# Shaping a minibinder against a bacterial DUF7716 protein

The target is a bacterial DUF7716 domain-containing protein, and the sequence used here may be just one domain of it.

Target sequence: MLMMKSFNSINKLVDAFKEDLTIGEQICVYTKPNVDEFVLGQEYWIDDYPDIDDDDNEVFPSGVIGNHLVYLYSGQQFADVIGNVSEQKATATLSDYVAALNYYNQHDTFMDFSS

The binding site spans helices, strands and loops. It mixes acidic side chains with aromatic, aliphatic and neutral polar ones. The starting design is a helical minibinder of 68 residues.

Starting binder sequence: MKKEFVLQFAKFLFVRYAKNPDIKKKIKKRGLTLEEAKELFVEFYYEKRKKNPMGEKKIAKEFFELLD

Computed backbone of the complex, before any changes:
């Protein structure tokens, strides 16, 4: 059973994924209601995927429910974006990663960092 | 990325999109039950993720556009 983890800023979440992209395979990123993008200084959480019950209802992890969180981003997509940015720009900054995550959320494609 | 994790997430993603009345209408117009559409979506999603690391939102949009 995966325990919920909180990240008091986006940089620690980004660093965790940079260290090991495979953590994204089994988790989703959650946040407070009405937060719909990644912002420096905002808190984010990781926890298991929601389950789907027999009536096709989303059943969120107990930590997500208990902290009144909502789904923001899949760990798989987060890992894809982090990996893509790192592939394009070895010197990518935190700002670059955050921009790319939000870009994907808005445009449904990877941000281009050519040259 | 393990197939089981991709399939598990695809089911969750389908349920989120299927809450939209316009999506439900497209499914019904094609003569599909919600369960039949879910099975087709999950297969489509896996094939797209397997071949290329395409984003989850783009895959979903492509699937539902094919129902038009």
């Amino acid at each position: 059973m995966l325990m919920m983890k909180s990240f008091n800023s986006i940089n620690k979440l980004v660093d965790a994924f940079k260290e090991d992209l495979t953590i994204g395979e089994q988790i989703c990123v959650y946040t407070k209601p009405n937060v719909d993008e990644f912002v420096l200084g905002q808190e984010y959480w990781i926890d298991d995927y929601p389950d789907i019950d027999d009536d096709d209802n989303e059943v969120f992890p107990s930590g997500v429910i208990g902290n009144h969180l909502v789904y923001l981003y899949s760990g798989q997509q987060f890992a894809d974006v982090i990996g893509n940015v790192s592939e394009q720009k070895a010197t990518a900054t935190l700002s670059d990663y955050v921009a790319a995550l939000n870009y994907y959320n808005q445009h449904d494609t990877f941000m281009d960092f050519s040259s | 990325m393990k197939k089981e994790f991709v399939l598990q997430f695809a089911k969750f993603l389908f349920v989120r999109y299927a809450k939209n009345p316009d999506i439900k209408k497209k499914i019904k117009k094609r003569g599909l039950t919600l369960e039949e559409a879910k099975e087709l979506f999950v297969e489509f999603y896996y094939e797209k993720r397997k071949k290329n690391p395409m984003g989850e939102k783009k895959i979903a949009k492509e699937f539902f556009e094919l129902l038009d």

The binder's first helix lies along target Tyr49, Pro50, Ile52 and Glu58. Its third helix reaches target Asp56 and Asp80, while its fourth meets target Tyr71, Ser74, Gln77, Asn105 and Asp108.

All structures and effects on binding here are computational judgments, with nothing measured. Every swap is made in the binder, and each design is built on and compared with the current lead, initially the starting sequence.

## Design 1: position 16

With lysine in place of Arg16, in the first helix, predicted binding is unchanged. Arginine forms a salt bridge with target Glu58 and rests against target Tyr71, whereas the shorter lysine only grazes Glu58. Those arginine contacts appear dispensable here, but the swap is not kept.

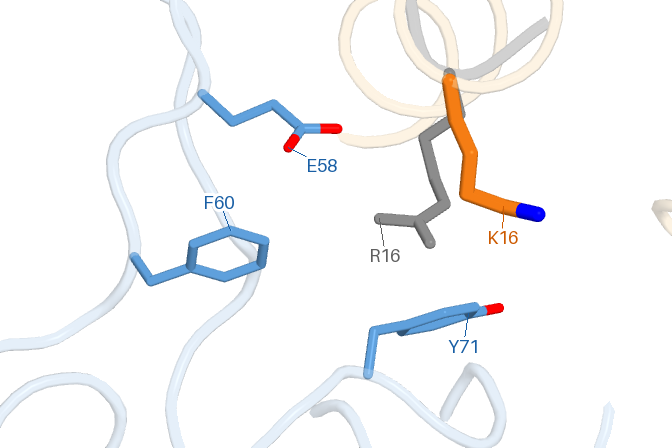
Lysine (orange) in place of binder Arg16 (gray), with target Glu58, Phe60 and Tyr71 (blue). The close-ups each come from a single predicted structure, whose polar contacts are dashed; only those that persist from model to model count as bonds in the text.

## Design 2: position 49

Lysine in place of Arg49, in the third helix, is predicted to bind about as well as the current lead. Both side chains form a salt bridge with target Asp80, suggesting that either positive group serves. Arginine stays.

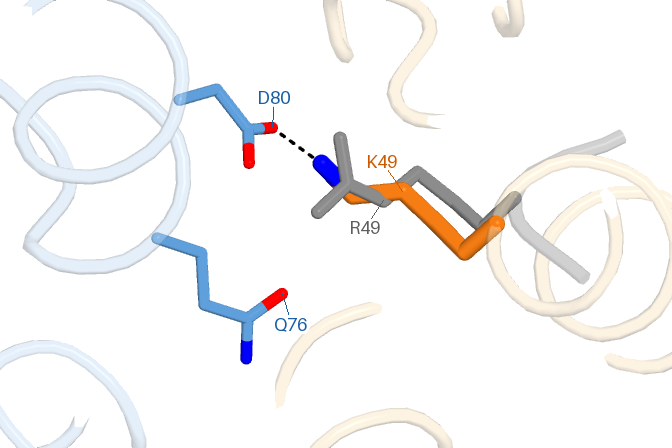
Lysine in place of binder Arg49, with target Gln76 and Asp80.

## Design 3: position 15

Tyrosine in place of Val15, in the first helix, leaves predicted affinity level. The ring lies against target Ile52 and Asp56, as valine does. That aspartate loses both a salt bridge with binder Lys38 and an unfavorable approach by binder Glu35, changes that may offset each other. Valine is retained.

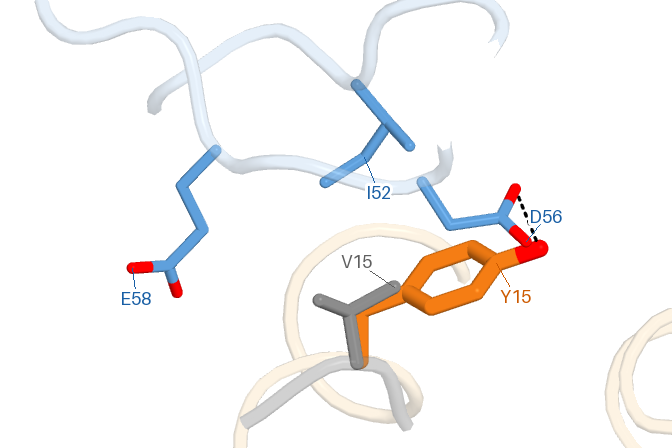
Tyrosine in place of binder Val15, with target Ile52, Asp56 and Glu58.

## Design 4: position 54

Arginine in place of Met54, in the loop before the fourth helix, makes no real difference to predicted binding. Each residue only brushes target Tyr104, and the added charge finds no acidic partner. The current lead stands.

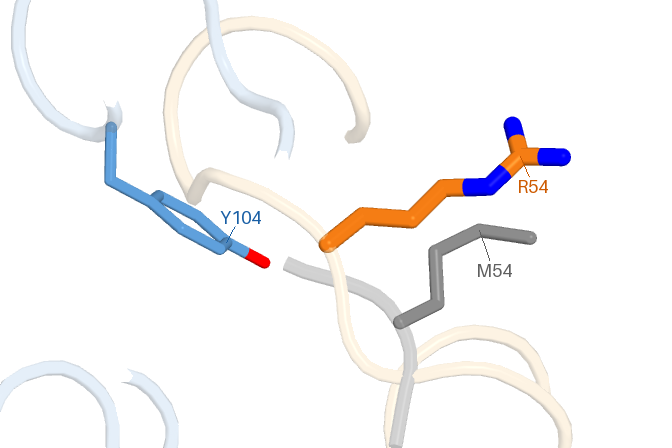
Arginine in place of binder Met54, with target Tyr104.

## Design 5: position 58

Predicted affinity holds steady with tyrosine in place of Lys58, in the fourth helix. Lysine skims target Asp108, and tyrosine makes similarly faint contact with target Tyr104 and Asp108. Binder Glu56 gains a backbone hydrogen bond to target Tyr104 without evident benefit, and lysine stays.

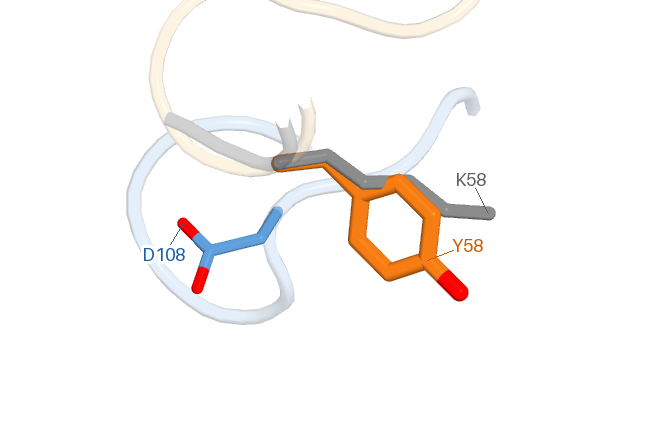
Tyrosine in place of binder Lys58, with target Asp108.

## Design 6: position 9

Tryptophan in place of Phe9, in the first helix, leaves predicted binding much the same. The larger ring keeps target Tyr49 and Ser74 as neighbors and exchanges target Cys28 for Pro50 and Tyr71. Binder Phe5, Gln8 and Phe12 each lose some packing, so the extra bulk may simply redistribute contact. Phenylalanine remains.

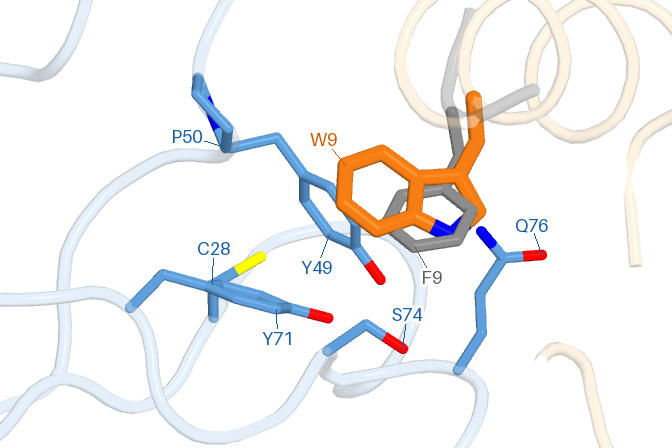
Tryptophan in place of binder Phe9, with target Cys28, Tyr49, Pro50, Tyr71 and Ser74.

## Design 7: position 12

With tyrosine in place of Phe12, in the first helix, predicted affinity is essentially unchanged. The ring still sits against target Pro50, Ile52 and Glu58, adding a hydrogen bond to that glutamate while losing target Tyr71. A hydroxyl seems tolerated without offering an advantage, and the swap is dropped.

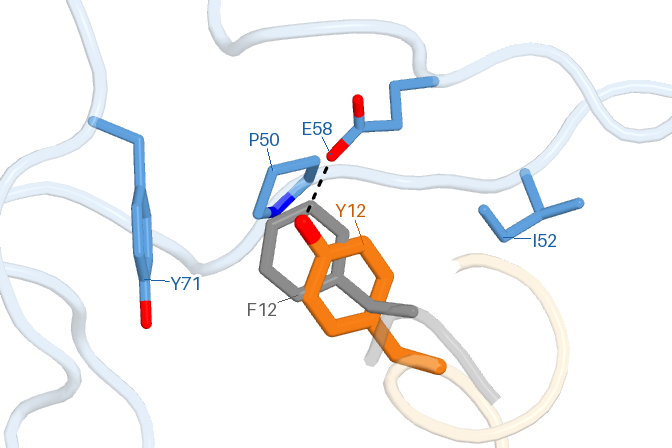
Tyrosine in place of binder Phe12, with target Pro50, Ile52, Glu58 and Tyr71.

## Design 8: position 53

Tyrosine in place of Pro53, in the loop before the fourth helix, is predicted neither to strengthen nor to weaken binding. Proline only just reaches target Phe110, and tyrosine has no lasting contact, so there seems little to lose. Proline stays.

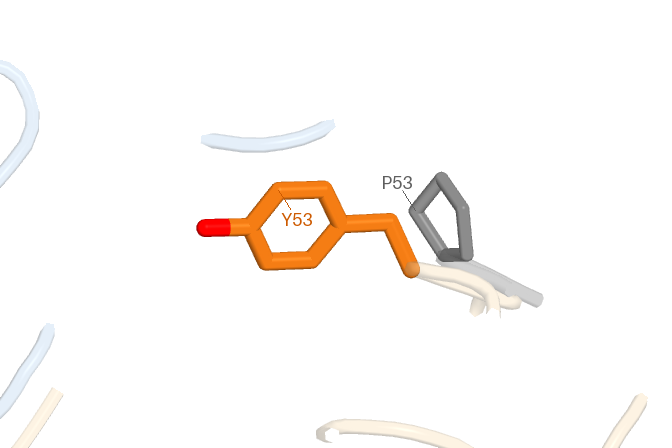
Tyrosine in place of binder Pro53, with no target residue near enough to draw.

## Design 9: position 1

Glutamine in place of Met1, at the binder's amino terminus, is predicted to bind better. Methionine rests on target Gln76, whereas the more polar glutamine has no stable partner.

Along the first helix, binder Gln8 leaves target Tyr49 to lie against target Asp51 and hydrogen bond to the backbone of target Pro50. Binder Lys11 meets target Ile52. The gain may come from this resettling, despite a lost salt bridge between binder Lys61 and target Asp108. This design becomes the current lead.

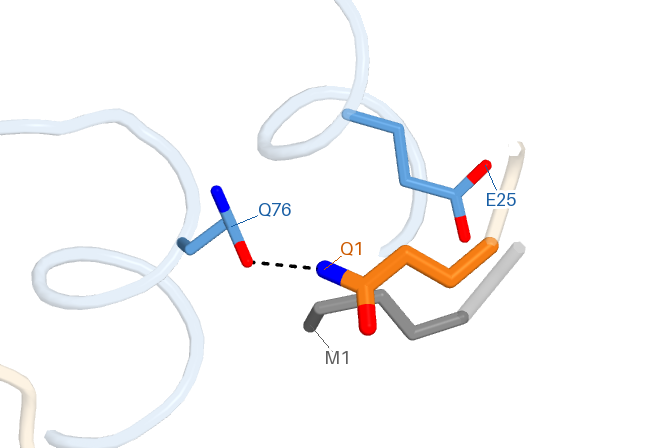
Glutamine in place of binder Met1, with target Glu25 and Gln76.

## Design 10: position 12

With methionine in place of Phe12, predicted affinity falls. In the current lead, the ring contacts target Pro50, Glu58 and Phe60, while methionine reaches target Pro50 and Ile52. Binder Gln8 also loses its hold on target Pro50 and Asp51. Since tyrosine is tolerated here, a flat aromatic ring probably fits this surface better than a flexible chain. Phenylalanine is kept.

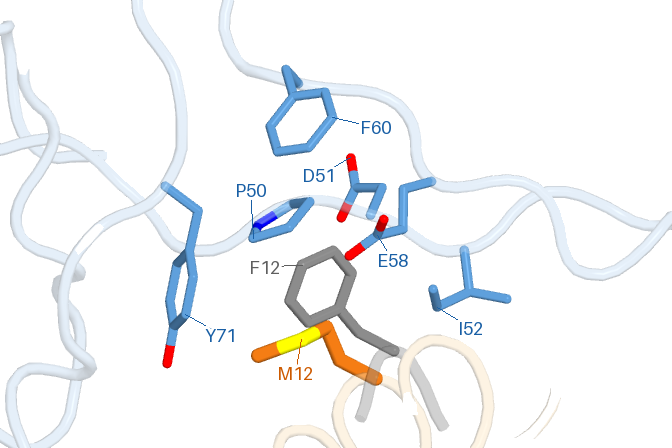
Methionine in place of binder Phe12, with target Pro50, Ile52, Glu58 and Phe60.

## Design 11: positions 6 and 49

Tyrosine in place of Val6, in the first helix, together with serine in place of Arg49, in the third, leaves predicted binding unchanged. Position 6 only grazes target Gln76 with either side chain. Serine gives up the salt bridge to target Asp80 and also just brushes Gln76. The bridge may be dispensable, though the paired swaps could mask each other's effects. Neither is carried forward.

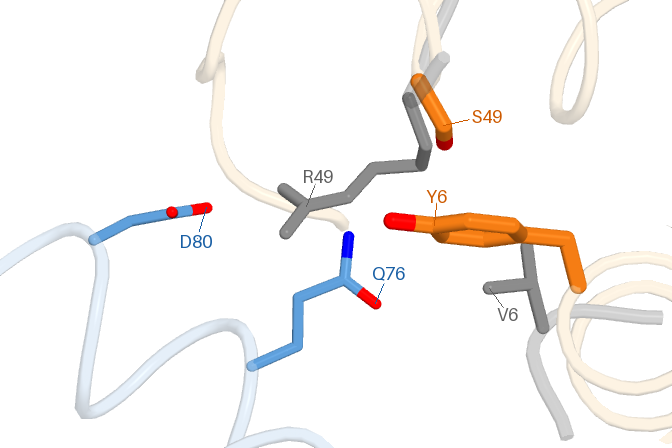
Serine in place of binder Arg49 and tyrosine in place of binder Val6, with target Gln76 and Asp80.

## Design 12: position 57

Aspartate in place of Lys57, in the fourth helix, is predicted to weaken binding. Lysine hydrogen bonds to the side chain and backbone of target Asn105 and lies against target Asp108. Aspartate loses those bonds and brings a negative charge close to Asp108. Lost bonding and repulsion probably both contribute, and lysine stays.

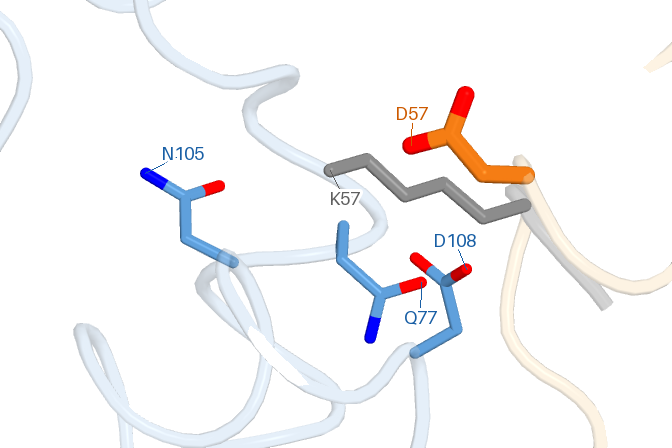
Aspartate in place of binder Lys57, with target Gln77, Asn105 and Asp108.

## Design 13: position 56

With leucine in place of Glu56, at the start of the fourth helix, predicted binding is reduced. Glutamate hydrogen bonds to target Ser74 and rests against target Gln77. Leucine's side chain cannot accept a hydrogen bond and only skims target Tyr71, Gln77 and Asp108, which likely explains the loss. The current lead is retained.

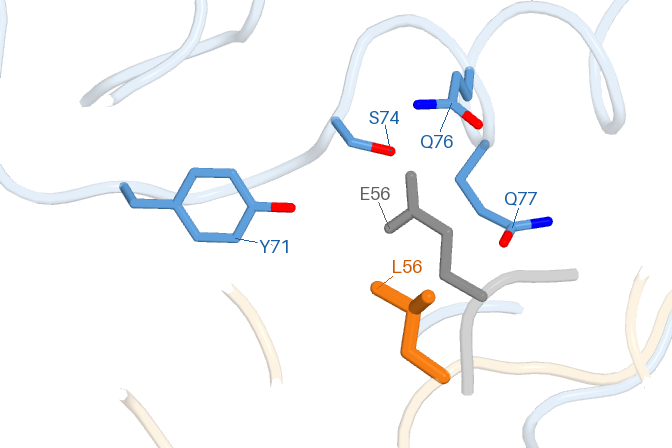
Leucine in place of binder Glu56, with target Tyr71, Ser74 and Gln77.

## Design 14: position 56

Lysine in place of Glu56 is also predicted to bind worse. The bond to target Ser74 disappears, leaving glancing contacts with target Tyr71, Gln77, Asn105 and Asp108. New backbone hydrogen bonds from binder Lys57 and Lys58 to target Asp108 do not make up for it. Even on this acidic target, the position seems to need an acceptor such as glutamate, which stays.

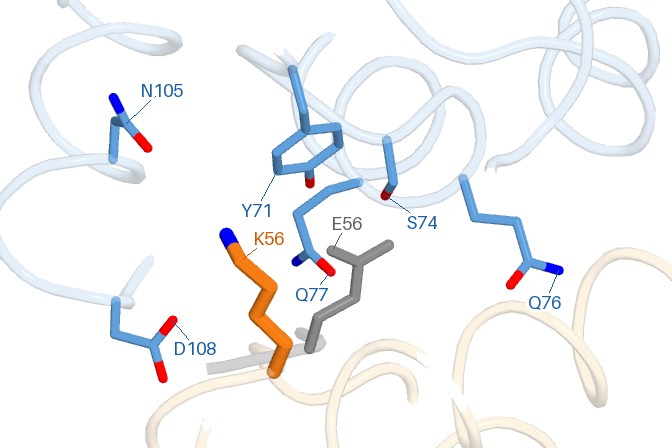
Lysine in place of binder Glu56, with target Tyr71, Ser74, Gln77, Asn105 and Asp108.

## Design 15: position 54

Histidine in place of Met54 leaves predicted affinity about where it is. In the current lead, this loop methionine lightly touches target Asp80, whereas histidine settles against target Phe110. The contact between ring-bearing residues brings no clear gain, so methionine remains.

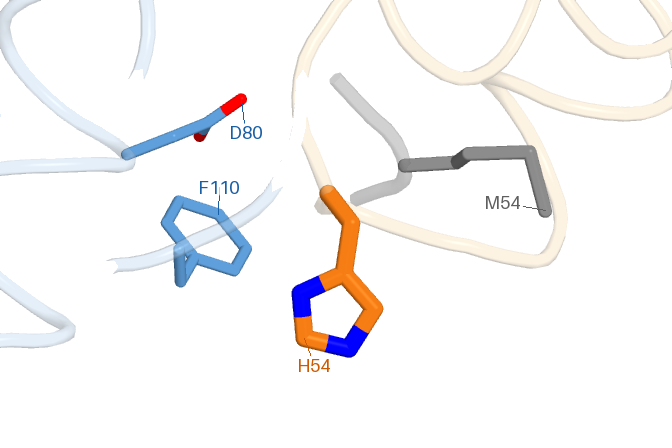
Histidine in place of binder Met54, with target Asp80 and Phe110.

## Design 16: positions 5 and 55

With asparagine in place of Phe5, in the first helix, and proline in place of Gly55, just before the fourth, predicted binding is improved. Asparagine trades the ring's packing against target Glu25 and Tyr49 for a hydrogen bond to the Glu25 backbone. Proline trades glycine's backbone hydrogen bond to target Tyr104 for packing against target Tyr104 and Asp108.

Nearby, binder Pro53 now rests on target Asp80 and Phe110. Proline restricts backbone motion and may hold the loop in a suitable shape, but neither swap can be credited alone. Both pass into the current lead.

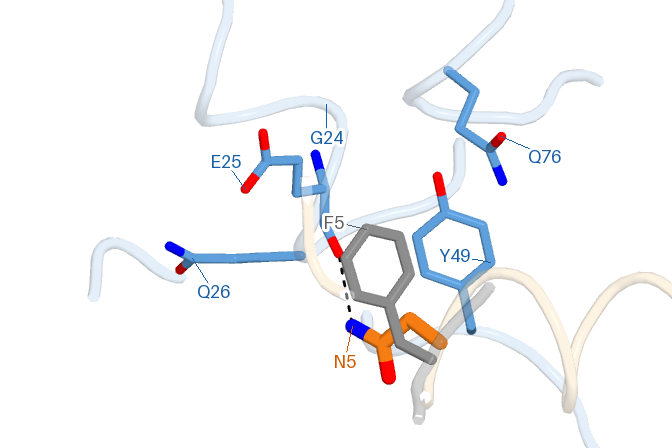
Asparagine in place of binder Phe5, with target Glu25, Gln26, Tyr49 and Gln76.

## Design 17: position 56

Leucine in place of Glu56, now next to binder Pro55, is predicted to bind far worse. Here glutamate hydrogen bonds to target Tyr71 and Ser74 and makes a backbone hydrogen bond to target Gln77. Leucine loses these bonds, although it stays against Gln77 and gains a backbone hydrogen bond to target Tyr104. The penalty may exceed that in design 13 because there is a fuller polar network to disrupt. Glutamate is kept.

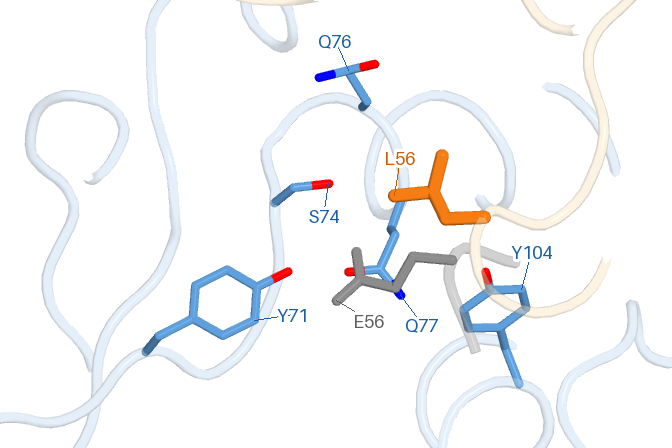
Leucine in place of binder Glu56, with target Tyr71, Ser74, Gln77 and Tyr104.

## Design 18: position 42

With alanine in place of Val42, in the third helix, predicted affinity rises. Neither residue has a lasting contact with the target, so direct contacts do not explain the result.

Elsewhere, binder Gln1 gains a hydrogen bond to target Gln76, while target Asp51 gains one from binder Gln8 and packing from binder Phe12. Binder Asn5 and Gln8 lose their bonds to the target backbone. The smaller, helix-favoring alanine may let the binder's helices settle differently. The swap is kept.

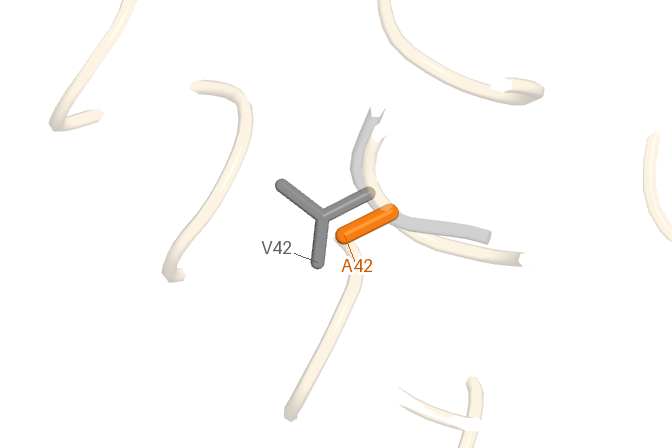
Alanine in place of binder Val42, with no target residue near enough to draw.

## What this target wants from a binder

Design 18 is the best overall. It carries glutamine in place of Met1, asparagine in place of Phe5, alanine in place of Val42 and proline in place of Gly55. It is predicted to bind far better than the start, and its interface is modelled with confidence.

Final binder sequence: QKKENVLQFAKFLFVRYAKNPDIKKKIKKRGLTLEEAKELFAEFYYEKRKKNPMPEKKIAKEFFELLD

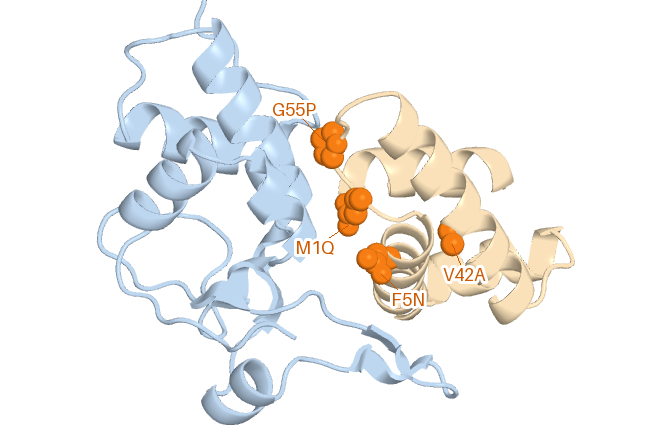
The final complex, with the target pale blue, the binder pale orange and side chains that differ from the start as orange spheres.

In the binder's first helix, the predictions favor an aromatic ring at position 12, against target Pro50, Ile52, Glu58 and Phe60. Binder Phe9 covers target Tyr49, Pro50, Tyr71 and Ser74, and enlarging it adds nothing. In the fourth helix, they favor glutamate at position 56, accepting hydrogen bonds from target Tyr71 and Ser74, and lysine at 57, donating one to the backbone of target Asn105.

Positive binder side chains pair with target Asp56, Glu58, Asp80 and Asp108, though the bridges from binder positions 16 and 49 appear to allow some latitude. The predictions also favor glutamine at 1 and alanine at 42, perhaps indirectly, and asparagine at 5 combined with proline at 55.

Added aromatic rings at binder positions 15, 53, 54 and 58 offer no predicted gain. The choices to avoid, by these predictions, are methionine at 12, leucine or lysine at 56, and aspartate at 57 beside target Asp108.